Researcher: A lysine on a loop of the target meets both CDR1 and CDR2 of the starting nanobody. That target is methylated-DNA--protein-cysteine methyltransferase from the Patescibacteria group, or possibly one domain of it.

Target sequence: MPRKNKEETRVGFRQLVEEAVRQIPKGQTRSYKEVATMVGCPKGARAVARIMANNYDLSVPCHRVIKSDGRLGGYNRGGERKKREILLAEGWVPGN

Starting nanobody: QVQLVESGGGLAQAGGSLRLSCAASGRTSSIDSMAWFRQPPGKEREFVAAGEWSGSSTYYADSVKGRFTISRDNAKNTVYLQMNSLKPEDTAVYYCAASIASPWDPDDYEIYWGQGTQVTVSS

Folding the sequences together gives this model.
Amino acid sequence: MPRKNKEETRVGFRQLVEEAVRQIPKGQTRSYKEVATMVGCPKGARAVARIMANNYDLSVPCHRVIKSDGRLGGYNRGGERKKREILLAEGWVPGN
Amino acid sequence: QVQLVESGGGLAQAGGSLRLSCAASGRTSSIDSMAWFRQPPGKEREFVAAGEWSGSSTYYADSVKGRFTISRDNAKNTVYLQMNSLKPEDTAVYYCAASIASPWDPDDYEIYWGQGTQVTVSS
Repeated sequence: MPRKNKEETRVGFRQLVEEAVRQIPKGQTRSYKEVATMVGCPKGARAVARIMANNYDLSVPCHRVIKSDGRLGGYNRGGERKKREILLAEGWVPGN
Repeated sequence: QVQLVESGGGLAQAGGSLRLSCAASGRTSSIDSMAWFRQPPGKEREFVAAGEWSGSSTYYADSVKGRFTISRDNAKNTVYLQMNSLKPEDTAVYYCAASIASPWDPDDYEIYWGQGTQVTVSS
């Protein structure tokens, strides 16, 4: 069936989250709540976390999404240790 | 389902003001949050502001904080974006969006979009 929606603005929640995460620069992070807010769903931090936990698309840098208190949280390709390793390699400076 | 209709766009001078409206109809009691996005010419859609439907919490992109205010009239099921101190960089199509948590999974969201309203800010 041909796609009728030619406008990028009629995307769903998952696509909004993925787009928001792709825009996080190397060396920076956003919290799950910040991402949820950026997609217009400020109560949706758990939903964002679920999307990130299930993400295997390498163009979506899910390792750059962390908890609001600065803890890294999980990472589906090697856990917190691997996530930290990648972030440091990208020039991330851990917050206070 | 929810329908959203934006209005209030138009031409403004730098330093001026505009007020956008977004009237919601349909199953509005299911709305979790309302938001404004914008798409500048030749650029990707970006977040502007959001407000929780049943609360007073509001959120803003850094580029508009202090200049734009999101508010709601509960009796009219309408969300507003008051845009002050407008800059040419605010030129965009502005879209209203509503998020609704899925009845089967509250961590799954549906997004409903308005058709957009043009804002043009000239220097």

How do they fit together?

Modeller: All structures and binding effects here are computed predictions, not experimental findings. With sequential numbering along each chain, that lysine is the target's K43. The binder's CDR3 reaches target R46 and R50 and a nonpolar patch around F13 and L16, while its framework lies against the target stretches around T9 and V39.

Researcher: What does the swap I111F do? The binder's I111, in CDR3, rests against target G12, F13 and L16.

Modeller: Predicted affinity decreases sharply, and the mutant cannot be placed reliably on the target. The aromatic ring is probably a poor fit for the space that isoleucine fills. The starting design remains the running best.

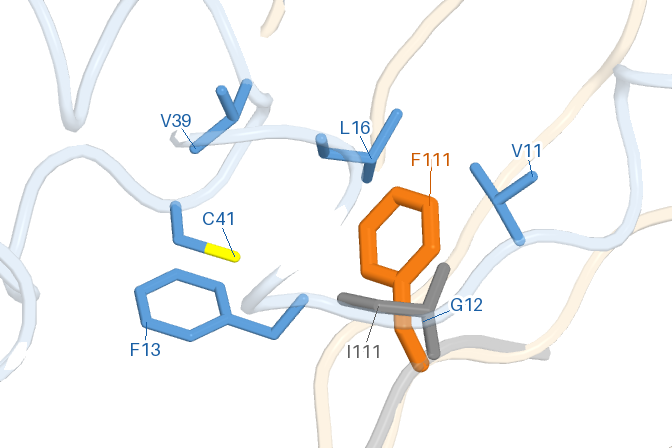
I111F overlaid on the earlier pose, with the old side chain gray, the new one orange, and target residues including G12, F13 and L16 blue. Each close-up shows one of several predicted models, with close polar atoms joined by dashes; the description keeps to bonds found in a majority of the models.

Researcher: And S54D with S102N? In CDR2, S54 hydrogen-bonds to target K43, while S102 in CDR3 has no lasting contact.

Modeller: Predicted affinity is higher, and this becomes the running best. D54 forms a salt bridge with target K43, and N102 stays free of the target. The added charge pairing is a plausible cause, though the two swaps are not tested separately.

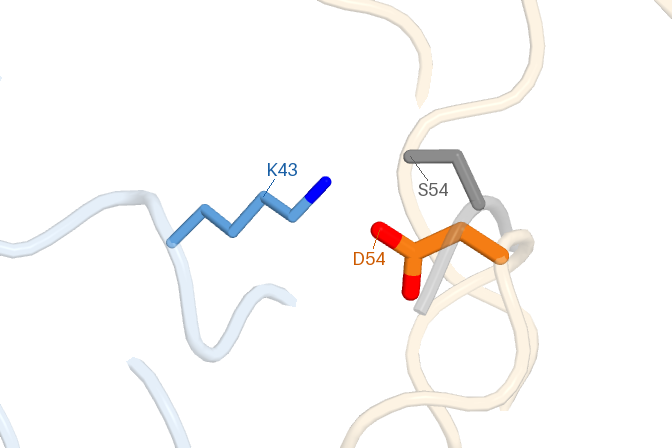
S54D beside target K43.

Researcher: What about A101P, at a CDR3 alanine with no regular target partner?

Modeller: Predicted affinity increases, so P101 joins the running best. Proline has no regular partner either, but binder D32 gains a salt bridge to target K43, and framework R45 trades contact with target V11 for packing and a backbone hydrogen bond at T9. Proline restricts the backbone, so it may steady a favorable loop shape.

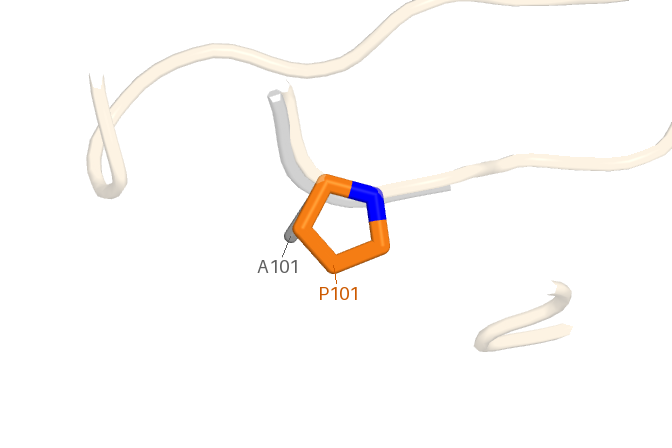
A101P, with no target residue near enough to draw.

Researcher: How do Y109K and I111K fare together? In CDR3, Y109 lies against target F13, C41, G44 and A47, and I111 against G12, F13 and L16.

Modeller: Predicted affinity is much lower. K109 keeps only target F13 and C41, while K111 loses F13 and hydrogen-bonds to the backbone of target V39. Among other shifts, binder D32 loses its salt bridge. Burying charges on a nonpolar patch is likely costly, though neither swap can be singled out.

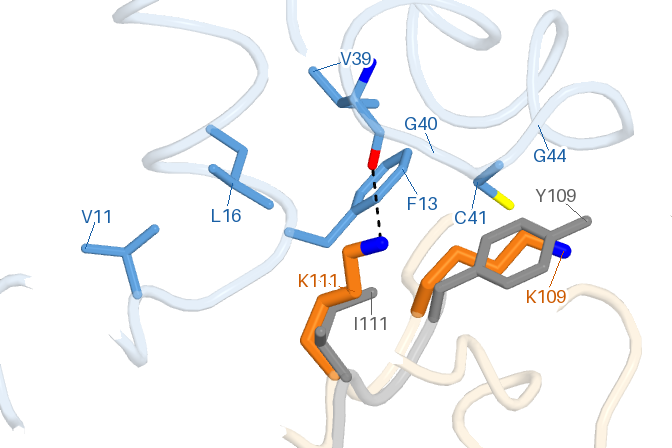
Y109K and I111K among target residues including F13, L16, V39 and C41.

Researcher: E52 in CDR2 sits against target K43. What happens with E52K?

Modeller: There is a large decrease in predicted affinity, and no dependable binding arrangement emerges. A positive side chain here would probably repel the target's lysine.

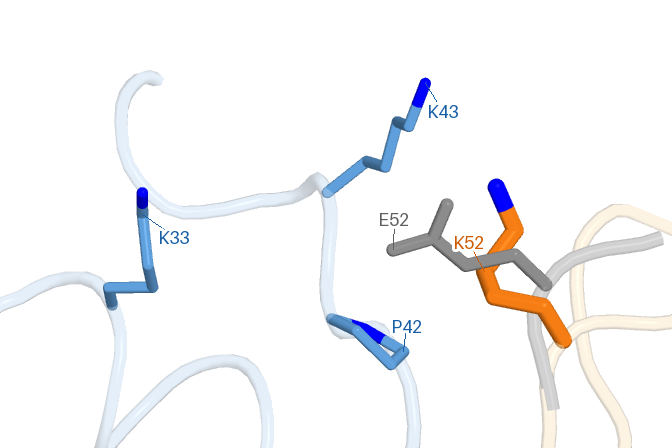
E52K with target K33, P42 and K43.

Researcher: And D32E with I100V? D32 in CDR1 touches target K43 and forms a salt bridge with it, whereas I100 in CDR3 has no persistent contact.

Modeller: This mutant has higher predicted affinity, and both swaps carry forward. E32 still touches target K43 but lacks the salt bridge, V100 remains uninvolved, and binder S33 gains a hydrogen bond to the backbone of target G40. A small adjustment of CDR1 might help, but the contacts do not reveal which swap matters.

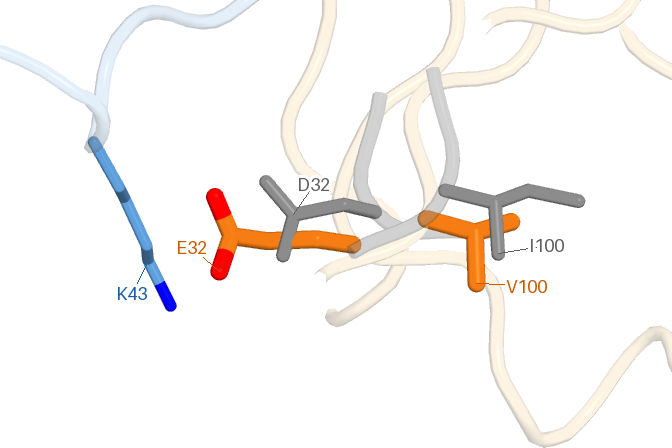
D32E and I100V, shown with target K43.

Researcher: What of E32F with I111Y? E32 leans on target K43, and I111 on target G12, F13 and L16.

Modeller: Predicted affinity decreases greatly, leaving no trustworthy pose from which to read contacts. As with I111F, a ring at 111 may not fit, although F32 could contribute too.

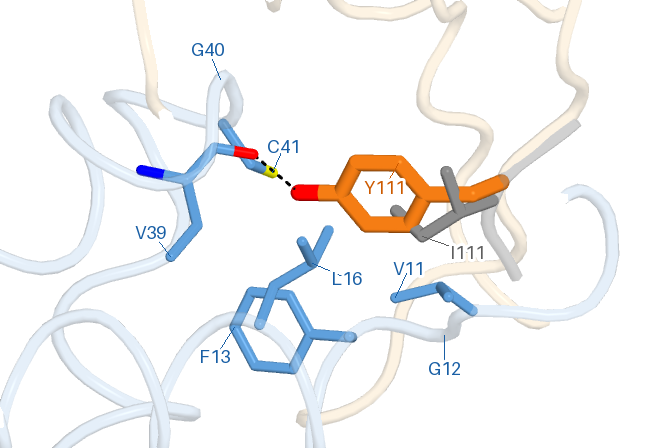
I111Y amid target residues including G12, F13 and L16.

Researcher: S99 in CDR3 hydrogen-bonds to the backbone of target G40 and touches C41. What does S99G do?

Modeller: Predicted affinity is about the same, so the running best stands. Glycine loses the hydrogen bond and only grazes target C41, and binder S33 leaves target P42. These contacts seem to add little net benefit.

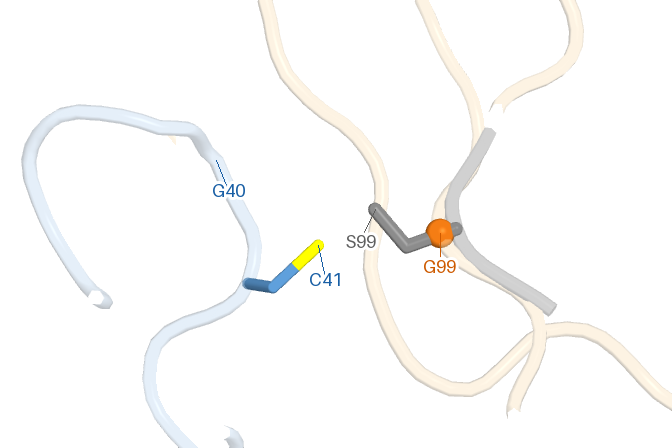
S99G next to target G40 and C41.

Researcher: And E110D, where the CDR3 glutamate has no consistent contact?

Modeller: It leaves predicted affinity essentially unchanged and is not kept. Aspartate also makes no consistent contact, so shortening this acid presumably alters little that the target meets.

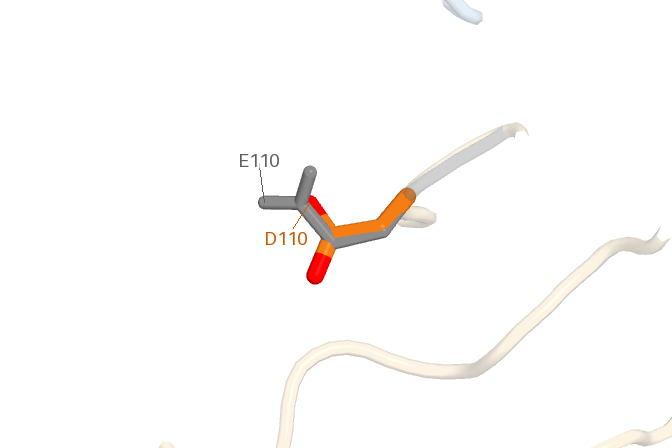
E110D, with no target residue within drawing distance.

Researcher: How about M34I in CDR1 with W104R in CDR3? Neither original residue engages the target steadily.

Modeller: Predicted affinity stays roughly level, and neither swap carries forward. The new side chains do not engage it either, which may explain the tolerance, although binder D54 loses its salt bridge to target K43.

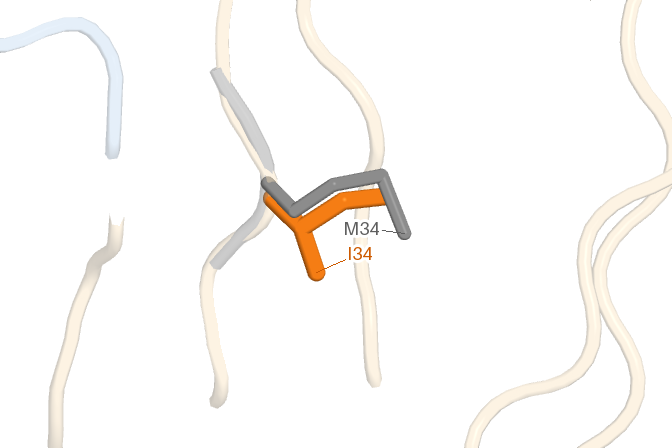
M34I, without any target residue close enough to show.

Researcher: What does M34I do alone, replacing that same noncontacting methionine?

Modeller: Again, predicted affinity is similar to that of the running best. I34 finds no stable partner, and the bridge from binder D54 to target K43 again disappears. That suggests the bridge is dispensable in this design, a reason for caution in crediting it with the earlier gain.

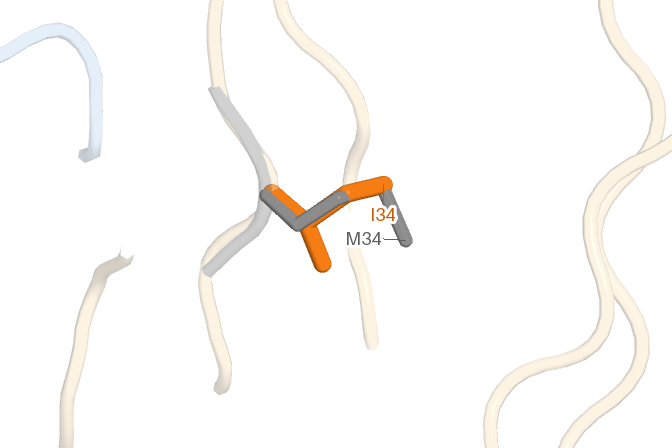
M34I as a single swap, with no target residue in drawing range.

Researcher: Y59 in CDR2 lies across target T37 and P42. What about Y59S?

Modeller: Predicted affinity is lower. Serine only brushes target T37 and no longer reaches P42. Aromatic rings often pack well against proline, so the lost surface is the likely cost.

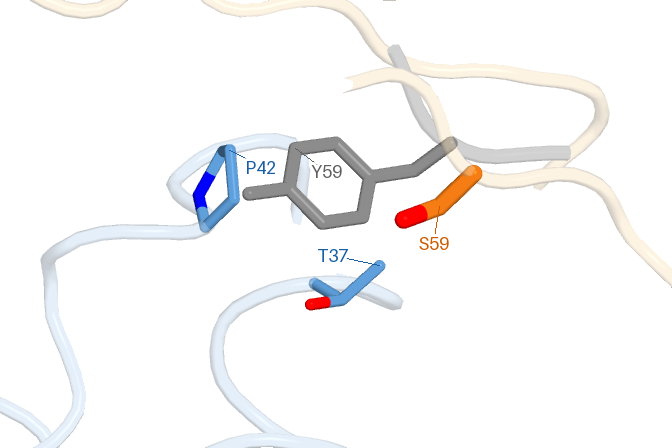
Y59S alongside target T37 and P42.

Researcher: And A50E with D107L? The binder's A50, in CDR2, skims target G40 and P42. Its D107, in CDR3, touches target R46, A47 and R50, with a salt bridge to R46.

Modeller: Predicted affinity decreases. The binder adopts a different pose, with E50 forming a salt bridge to target R50 and L107 meeting target A45, R46, A49 and K67. Either removing an acid beside the arginines or introducing one in place of a small alanine could be responsible.

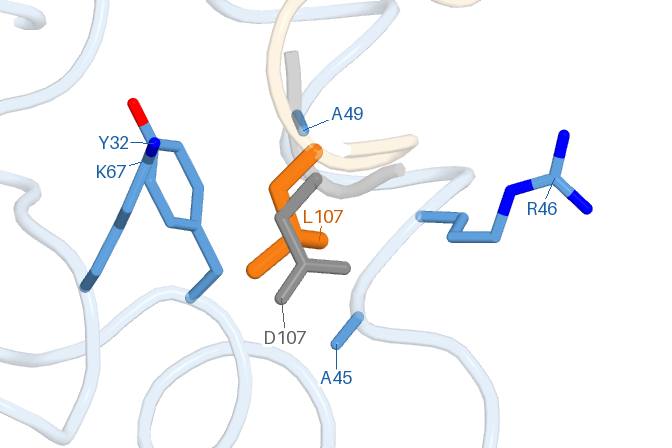
D107L with the old binder overlaid on the new pose, near target Y32, A45, R46, A49 and K67.

Researcher: What if S99G comes with W104R? S99 contacts target G40 and C41, while W104 has no lasting partner.

Modeller: There is no appreciable change in predicted affinity, and the running best is retained. G99 scarcely reaches target C41, and R104 forms no lasting contact. Both positions appear tolerant of these swaps, in line with the earlier mutants.

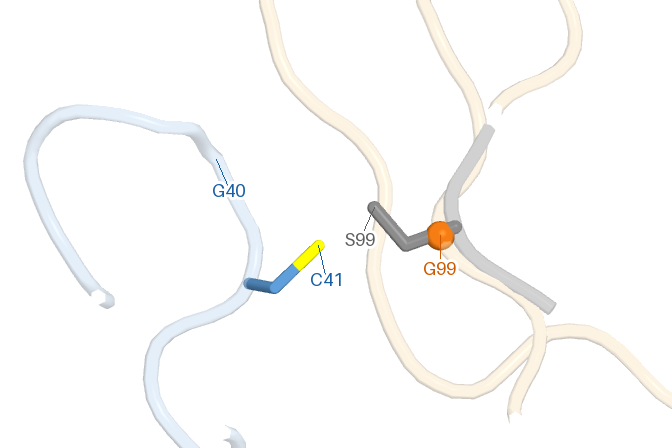
S99G from the paired swaps, with target G40 and C41.

Researcher: How does I111Q fare, at the isoleucine against target G12, F13 and L16?

Modeller: Predicted affinity is far lower. Glutamine touches the same residues, while changes elsewhere include lost hydrogen bonds from binder Q39 to target T9 and from binder R45 to the backbone of target E8. A polar amide probably pays to shed water on this patch. Together with the aromatic and lysine mutants, this suggests that position 111 needs both compact shape and nonpolar chemistry.

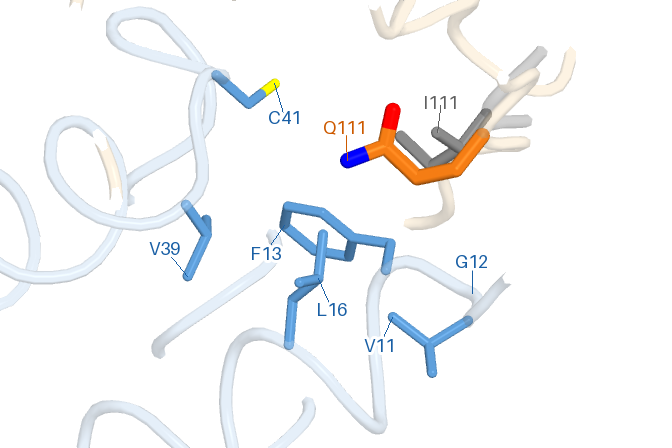
I111Q surrounded by target residues including G12, F13 and L16.

Researcher: And E52I? In the running best, E52 both touches target K43 and forms a salt bridge with it.

Modeller: Predicted affinity hardly moves, so E52 stays. Isoleucine gives up the bridge but rests against target P42 and K43, and several other contacts shift. Nonpolar packing may offset the lost pairing, which would mean that E52K suffers mainly from its positive charge.

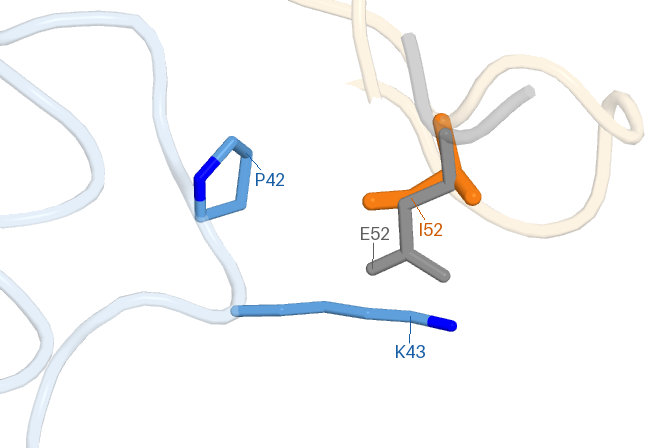
E52I beside target P42 and K43.

Researcher: D105 in CDR3 forms a salt bridge with target R50. What does D105E do?

Modeller: Predicted affinity is about unchanged, and the swap is not adopted. E105 holds no steady contact with the target, so that bridge probably contributes little.

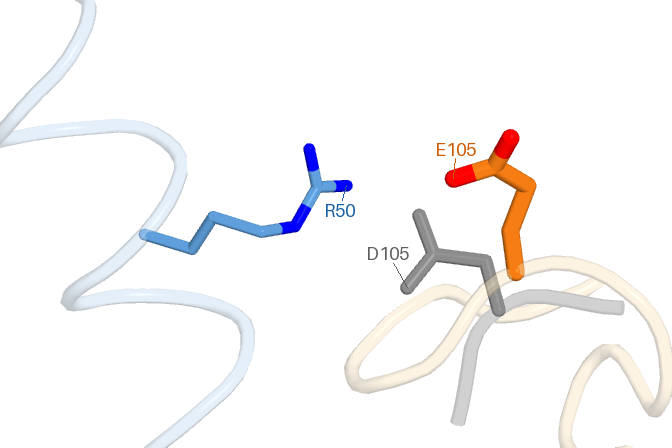
D105E with target R50.

Researcher: Which design is best overall?

Modeller: The one carrying D32E, S54D, I100V, A101P and S102N. Its predicted affinity is much higher than the starting design's, and its interface is modelled with confidence.

Final sequence: QVQLVESGGGLAQAGGSLRLSCAASGRTSSIESMAWFRQPPGKEREFVAAGEWDGSSTYYADSVKGRFTISRDNAKNTVYLQMNSLKPEDTAVYYCAASVPNPWDPDDYEIYWGQGTQVTVSS

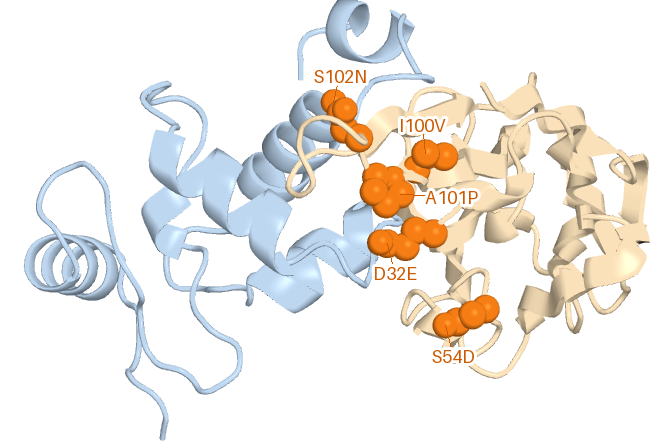
The final complex, with the target pale blue, the binder pale orange and the side chains that differ from the start as orange spheres.

Researcher: What does this target want from a binder?

Modeller: The predictions favor a compact nonpolar side chain at binder position 111, where isoleucine meets target G12, F13 and L16. They also favor the ring of Y59 over target T37 and P42. Binder Y109 and D107, the latter facing target R46 and R50, look worth keeping, though each changes only alongside another swap. Framework F37, R45, F47 and W113 also line the interface but are untested.

Around target K43, the favored design carries acids at 32, 52 and 54, yet individual salt bridges seem dispensable, and isoleucine serves about equally at 52. Proline at 101 raises predicted affinity without steady target contact, perhaps by shaping CDR3. The predictions argue against aromatic, polar or charged replacements at 111, a positive charge at 52, and trimming Y59 to serine.